Researcher: The target is the protein with UniProt accession A7UA95.

Target sequence: ASLSLLSISDLVPDLQFIFFWMSNAIEILYFIQQKSPAYMQTIELMDDKAGSKESLLSATISANEEAMTILEEVIMYTFQQCVYYITKTLYVVLPGLLDCNPFGTEPSSEQCRRAAGVCVCAVCVMPEAVRRVVSVFQTTSDLLQQYQVHSEIQSQMFAYLFFFTNVSLFNQLIDKGPARGWFQRSRVLQIQASVKILLDWAKGAGHNHLAQKFFAKFCSTVTILASPPQQLSQMSWKALCAEHPSLKPVQLHRILTQYQLMAELGPLPIWQPSSEDEAYIYRTVDLLESFENH

Starting minibinder: SDEAERMAEDARRMIEEAQRLAEQGNHEEAIRLLTEAAEIAARSGDPYLIAKVALEAIVIALQTGDEDVFRRAAEALRRAEELMRS

In silico complex, binder last:
Amino acid sequence: ASLSLLSISDLVPDLQFIFFWMSNAIEILYFIQQKSPAYMQTIELMDDKAGSKESLLSATISANEEAMTILEEVIMYTFQQCVYYITKTLYVVLPGLLDCNPFGTEPSSEQCRRAAGVCVCAVCVMPEAVRRVVSVFQTTSDLLQQYQVHSEIQSQMFAYLFFFTNVSLFNQLIDKGPARGWFQRSRVLQIQASVKILLDWAKGAGHNHLAQKFFAKFCSTVTILASPPQQLSQMSWKALCAEHPSLKPVQLHRILTQYQLMAELGPLPIWQPSSEDEAYIYRTVDLLESFENH
Amino acid sequence: SDEAERMAEDARRMIEEAQRLAEQGNHEEAIRLLTEAAEIAARSGDPYLIAKVALEAIVIALQTGDEDVFRRAAEALRRAEELMRS
């Protein structure tokens, strides 16, 4: 039933349920951590000639540790459940970023009204595909704020959502890009504009540093593909590796190969991989990234 | 003190058995045991025991989508928090 629902809004009741419990568990964990040192000190100050004080202290430490372990498990489980539901929606909506045209979409009347003082056609013309992705991030942000989830947990959640977005878009581009025409320069510029809308959202929401760190591989890919041939053909393999450390040598090599095909460039000596990277490329057959990461 | 320690040990055994049942997919039996453990925890007045049982029930409620179990566990957890604050 939930898989048939492609809108994040249809998942909100389930997410509210899970966020409520995650927030409660976090608050109780914080409470125990704050109270535990004072309680232990109170026990140590007790007058006890029979030595039962040591037994009480040991039992109290054990109960505290057991309670904190359970709370940590609940926090981890509820976090994983939130991520599961949110990423199921993202998986469905993210491919639309690769196919949409942000330059030709009719403006949203509500967004134009909200941005009236700085309304530019590009801002007013948010494609439905981009709106669906941004809506997932915005709804997540709204729920985290509504339930006052601790800021470090919020950061971990957005870090994972940007990581998931990065892997999903990169894998789709590498796997399906040749057949779908996504390496054509006009299409890459459209993708770049769509990605910029999401990055602007991240900056406005206070998550720019997370997006920069965890969305780097796809953004680097688009940056390379969008570069003018005159500019890119002057950059050596070593310079490109240094500029784009998020890309593995085999991935950079594939991206440059696709660029050469679409820009109708022959092999360029300046793009020859180093001897070390060349050996790695010959041994490495897997271009795609794994969703299973920290 | 002897009564309280016995109640805590009984609840702990029920929690461990409920965890085993949940791992085997027998969520109905797990919930039944946790309901019994919750009654013991409530009688004990020990906020840490009450919280422990409630949190285990929440894990199962999340796995099964059982809103009634979740609601009851939420009330127990809130009561435990109130006791810890006093």

Modeller: All structures and outcomes here are computed predictions, not assay measurements.

Researcher: What does I58M+A74V+M84I+R85I do to the binder?

Modeller: Predicted affinity stays equally poor, so the starting design remains the current lead. These mutations in helices 3 and 4 add hydrophobic character overall, but neither design docks reliably enough to assign contacts.

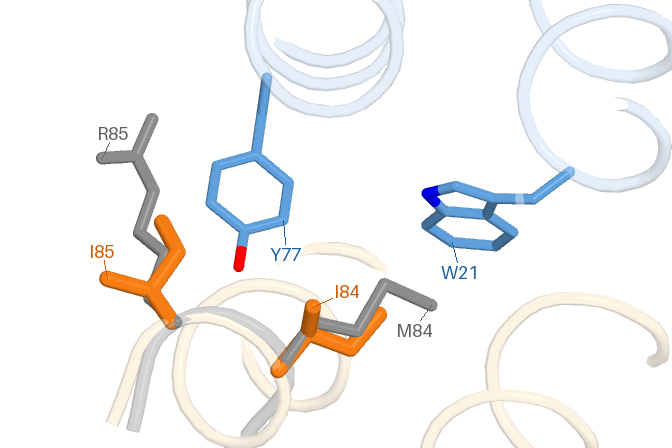
M84I and R85I near target W21 and Y77, with the old binder overlaid on the new pose, old side chains gray, new ones orange and target residues blue. Here and below, any dashes link polar atoms that lie close in one sampled model; a bond that most other predictions lack is treated as absent in the text.

Researcher: And V59I+F70I+A74E+E81R, in the same helices?

Modeller: This candidate is expected to enhance affinity and becomes the current lead. Its placement is still uncertain, so contacts cannot explain the gain, and no single mutation can take the credit.

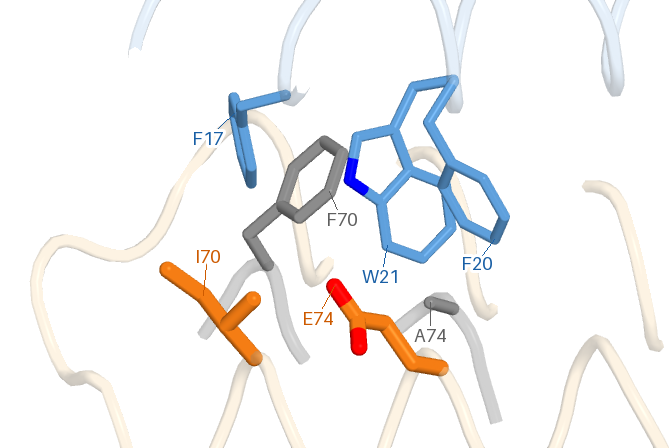
F70I and A74E with target F17, F20 and W21.

Researcher: What about E56T in helix 3?

Modeller: It is expected to reduce affinity, so E56 stays. Threonine shortens the side chain and removes a negative charge, but without dependable docking the cause is unclear.

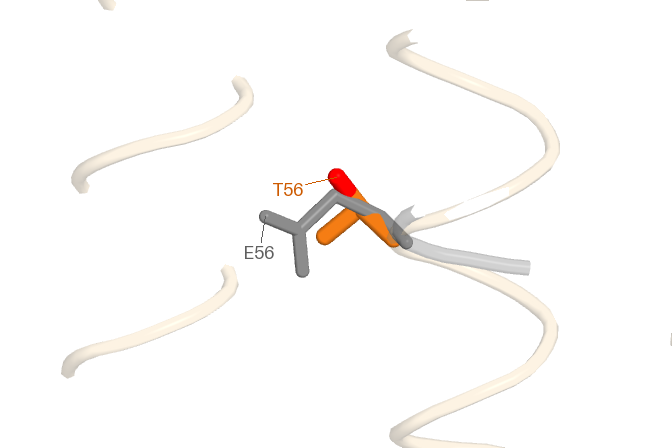
E56T, with the old binder overlaid on the new pose and no target residue close enough to draw.

Researcher: And E56T+I59V together?

Modeller: Reduced affinity is again predicted, and both are dropped. Trimming a methyl group at binder position 59 does not rescue E56T, and the binding geometry remains unresolved.

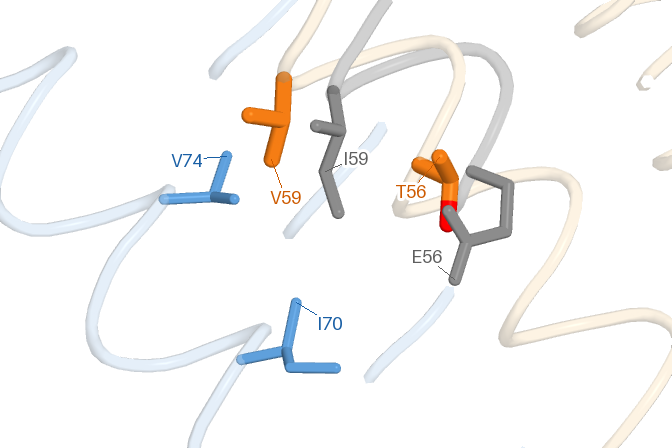
I59V and E56T with target I70 and V74.

Researcher: How does Y48F+R81N fare?

Modeller: It is expected to enhance affinity greatly, making it the current lead. The binder now docks convincingly. Its F48, in helix 3, nestles against target I32, K35, S36, Y39, T60 and N64, while its N81, in helix 4, hydrogen-bonds to target N24. The ring plausibly suits the nonpolar parts of that patch, and the amide its polar partner, but this candidate cannot separate their contributions.

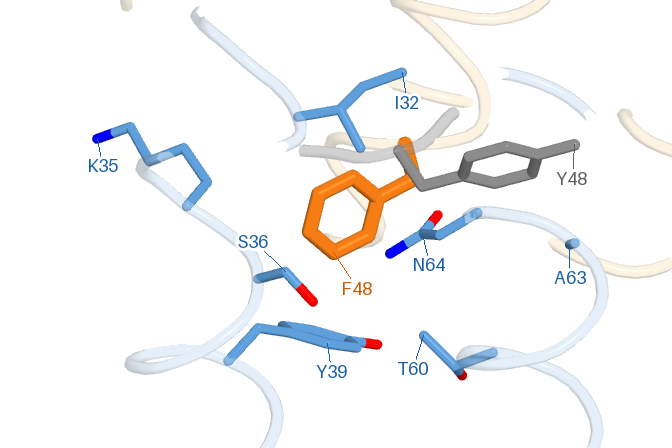
Y48F among target I32, K35, S36, Y39, T60, A63 and N64.

Researcher: What happens with G45M+A73I?

Modeller: A large reduction in affinity is expected, so neither is kept. Binder G45, in a loop, grazes target Y39, and binder A73, in helix 4, grazes target W21. With both enlarged, the docking becomes uncertain. Crowding or lost loop flexibility could be responsible.

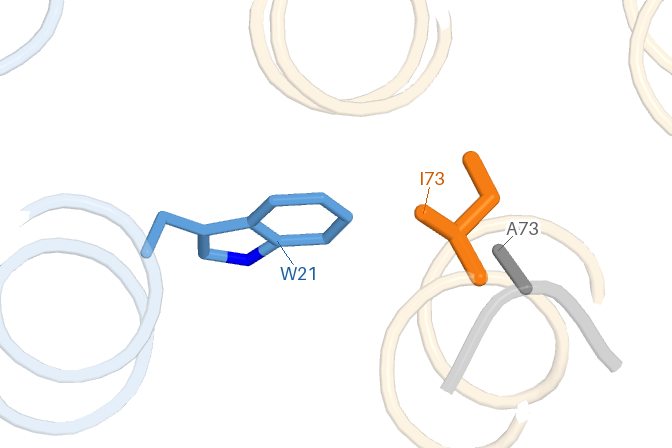
A73I beside target W21.

Researcher: And F48Y+I60L+N81K?

Modeller: That is expected to reduce affinity slightly, and the current lead stands. Binder Y48 adds hydrogen bonds to target S36 but loses the packing against K35. Binder K81 keeps the bond to target N24 and adds a salt bridge to E27. Position 60, in helix 3, makes no lasting contact either way. The extra polar contacts bring no net predicted benefit.

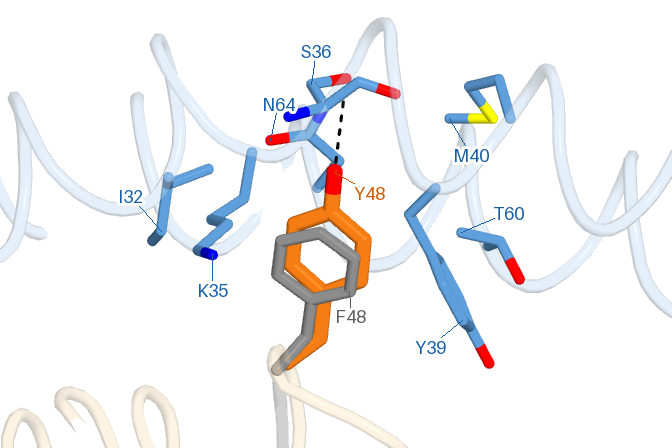
F48Y among target I32, K35, S36, Y39, T60 and N64.

Researcher: What about A51V+I59V, both in helix 3?

Modeller: The pair is expected to reduce affinity and is set aside. Binder V51 meets target F31 and I32 just as alanine does, while position 59 keeps a faint contact with target I70 and loses one with V74. Contacts shift elsewhere too, including the loss of binder P47 against target Y39, so the cause is hard to locate.

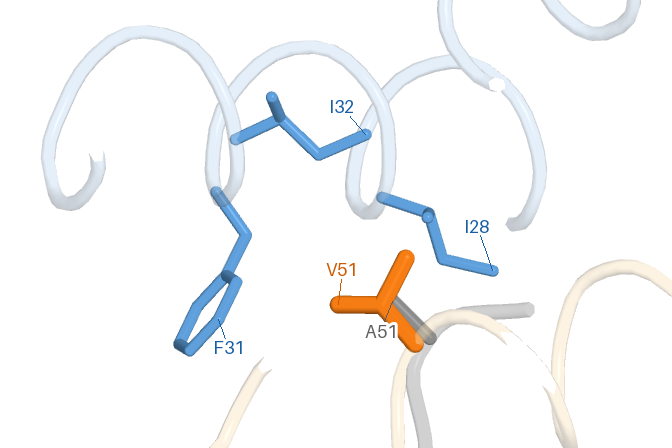
A51V with target I28, F31 and I32.

Researcher: And F48Y+N81K, leaving position 60 alone?

Modeller: Expected affinity is about unchanged, so the current lead holds. Binder Y48 again trades packing against target K35 for a hydrogen bond to S36, and binder K81 reaches target E27. This candidate differs from the earlier, much poorer lead only in having lysine instead of arginine at 81. That suggests replacing R81 accounts for much of the gain from Y48F+R81N.

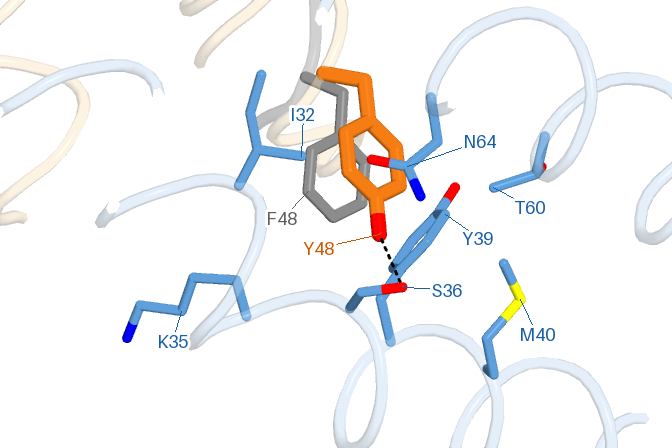
F48Y with target I32, K35, S36, Y39, M40, T60 and N64.

Researcher: What does N81K do alone?

Modeller: It is expected to enhance affinity slightly and joins the current lead. Lysine preserves the hydrogen bond to target N24 and adds the salt bridge to E27, while binder M84 gains packing against target I28. Charge pairing probably helps, but arginine is positive too, so lysine's shape or flexibility may also matter.

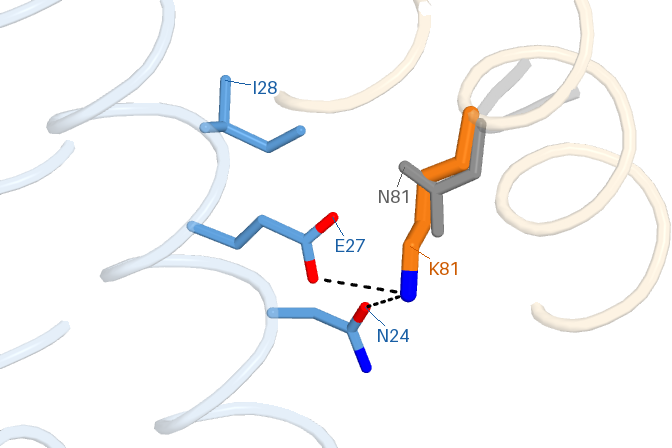
N81K with target N24, E27 and I28.

Researcher: How about E5H in helix 1?

Modeller: No real change in affinity is predicted, and E5 stays. Neither side chain engages the target consistently, which probably explains the indifference.

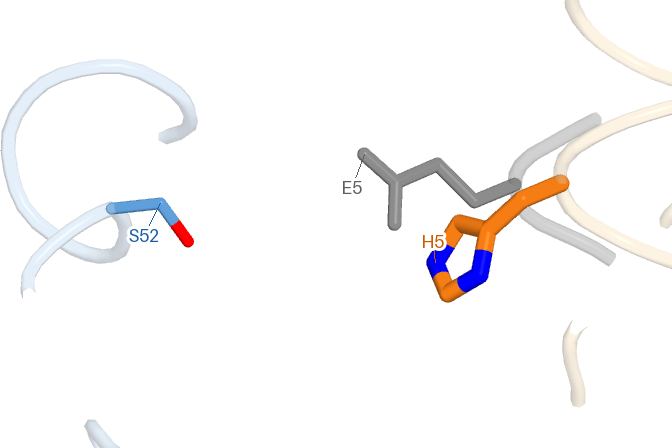
E5H with target S52.

Researcher: And F48Y+R85Y?

Modeller: Predicted affinity holds roughly level, so neither is adopted. Binder Y48 gains hydrogen bonds to target N64 and the backbone of K35 and S36, but loses packing against T60. In helix 4, binder Y85 replaces arginine's salt bridge to target E27 with a hydrogen bond and leans against F31. These exchanges may cancel out.

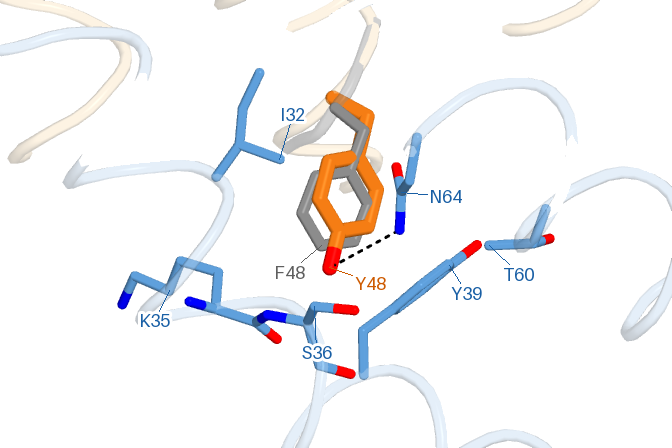
F48Y surrounded by target I32, K35, S36, Y39, T60 and N64.

Researcher: What about F48Y+E56Y?

Modeller: This combination is expected to reduce affinity and is discarded. Binder Y48 hydrogen-bonds to target S36 and meets A63, but leaves I32 and K35. Binder Y56 only brushes target E66 and I70, whereas E56 has no persistent contact. Every candidate replacing E56 fares worse, hinting at a role the contacts do not reveal, though E56Y is not isolated here.

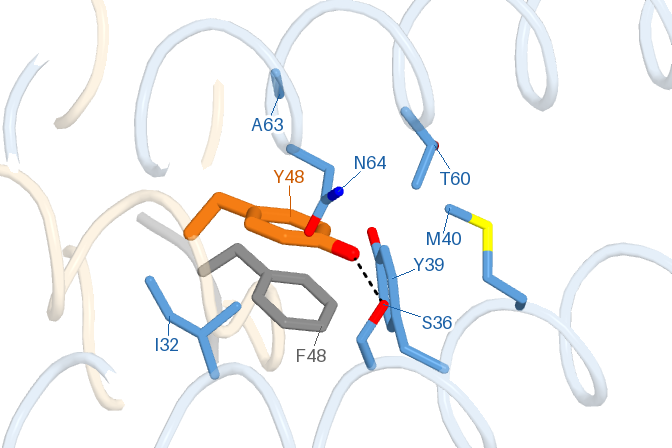
F48Y near target I32, S36, Y39, T60, A63 and N64.

Researcher: And A51V by itself?

Modeller: Affinity is expected to stay about the same, so A51 remains. Either side chain rests against target F31 and I32. This tolerance points to I59V as the likelier liability in A51V+I59V, although the backgrounds differ at position 81.

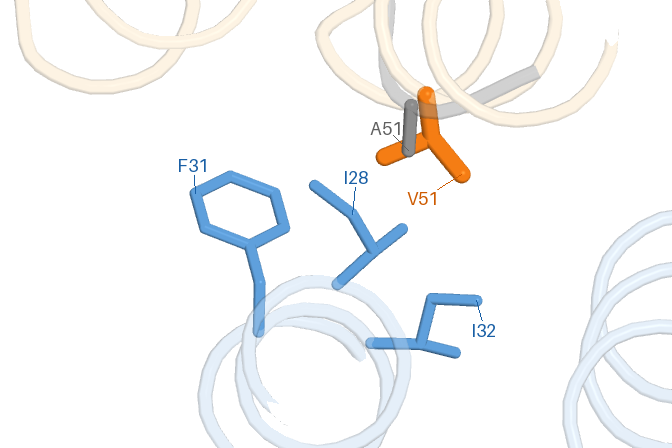
A51V beside target I28, F31 and I32.

Researcher: Which design is best overall?

Modeller: The current lead, carrying Y48F+V59I+F70I+A74E+E81K, which together are expected to enhance affinity greatly over the start.

Final sequence: SDEAERMAEDARRMIEEAQRLAEQGNHEEAIRLLTEAAEIAARSGDPFLIAKVALEAIIIALQTGDEDVIRRAEEALRRAKELMRS

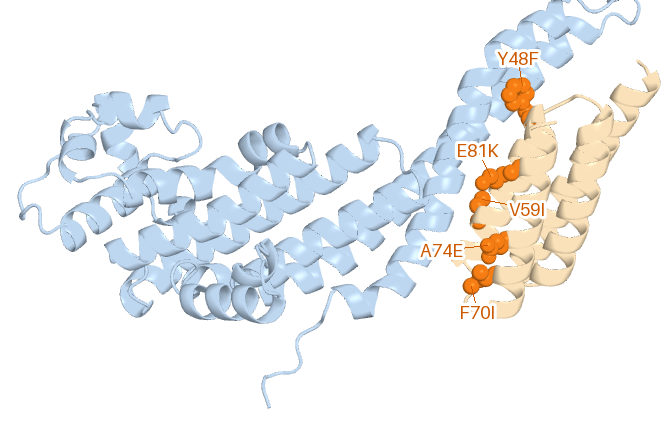
The whole final complex, with the target pale blue, the binder pale orange and side chains that differ from the start as orange spheres.

Researcher: What does this target want from a binder?

Modeller: The predictions favor a largely hydrophobic face on helices 3 and 4. At one end, binder P47, an aromatic residue at 48 and a small one at 51 cover the patch around target F31, I32 and Y39. Phenylalanine at 48 has at most a slight edge over tyrosine. Binder A54 and M84 meet target I28, and binder L55 meets target A67, I70 and L71. Further along, binder I58, A61, L62, E74 and L77 surround target W21, while binder I70 covers target F17.

At the polar edge, the predictions favor lysine at 81, pairing with target N24 and E27, with asparagine close behind. Binder R85 also pairs with target E27. They favor keeping binder E56 and probably I59, despite little direct contact, and avoiding arginine at 81 or combined bulk at 45 and 73. Extra hydrogen bonds alone are no guarantee of higher predicted affinity.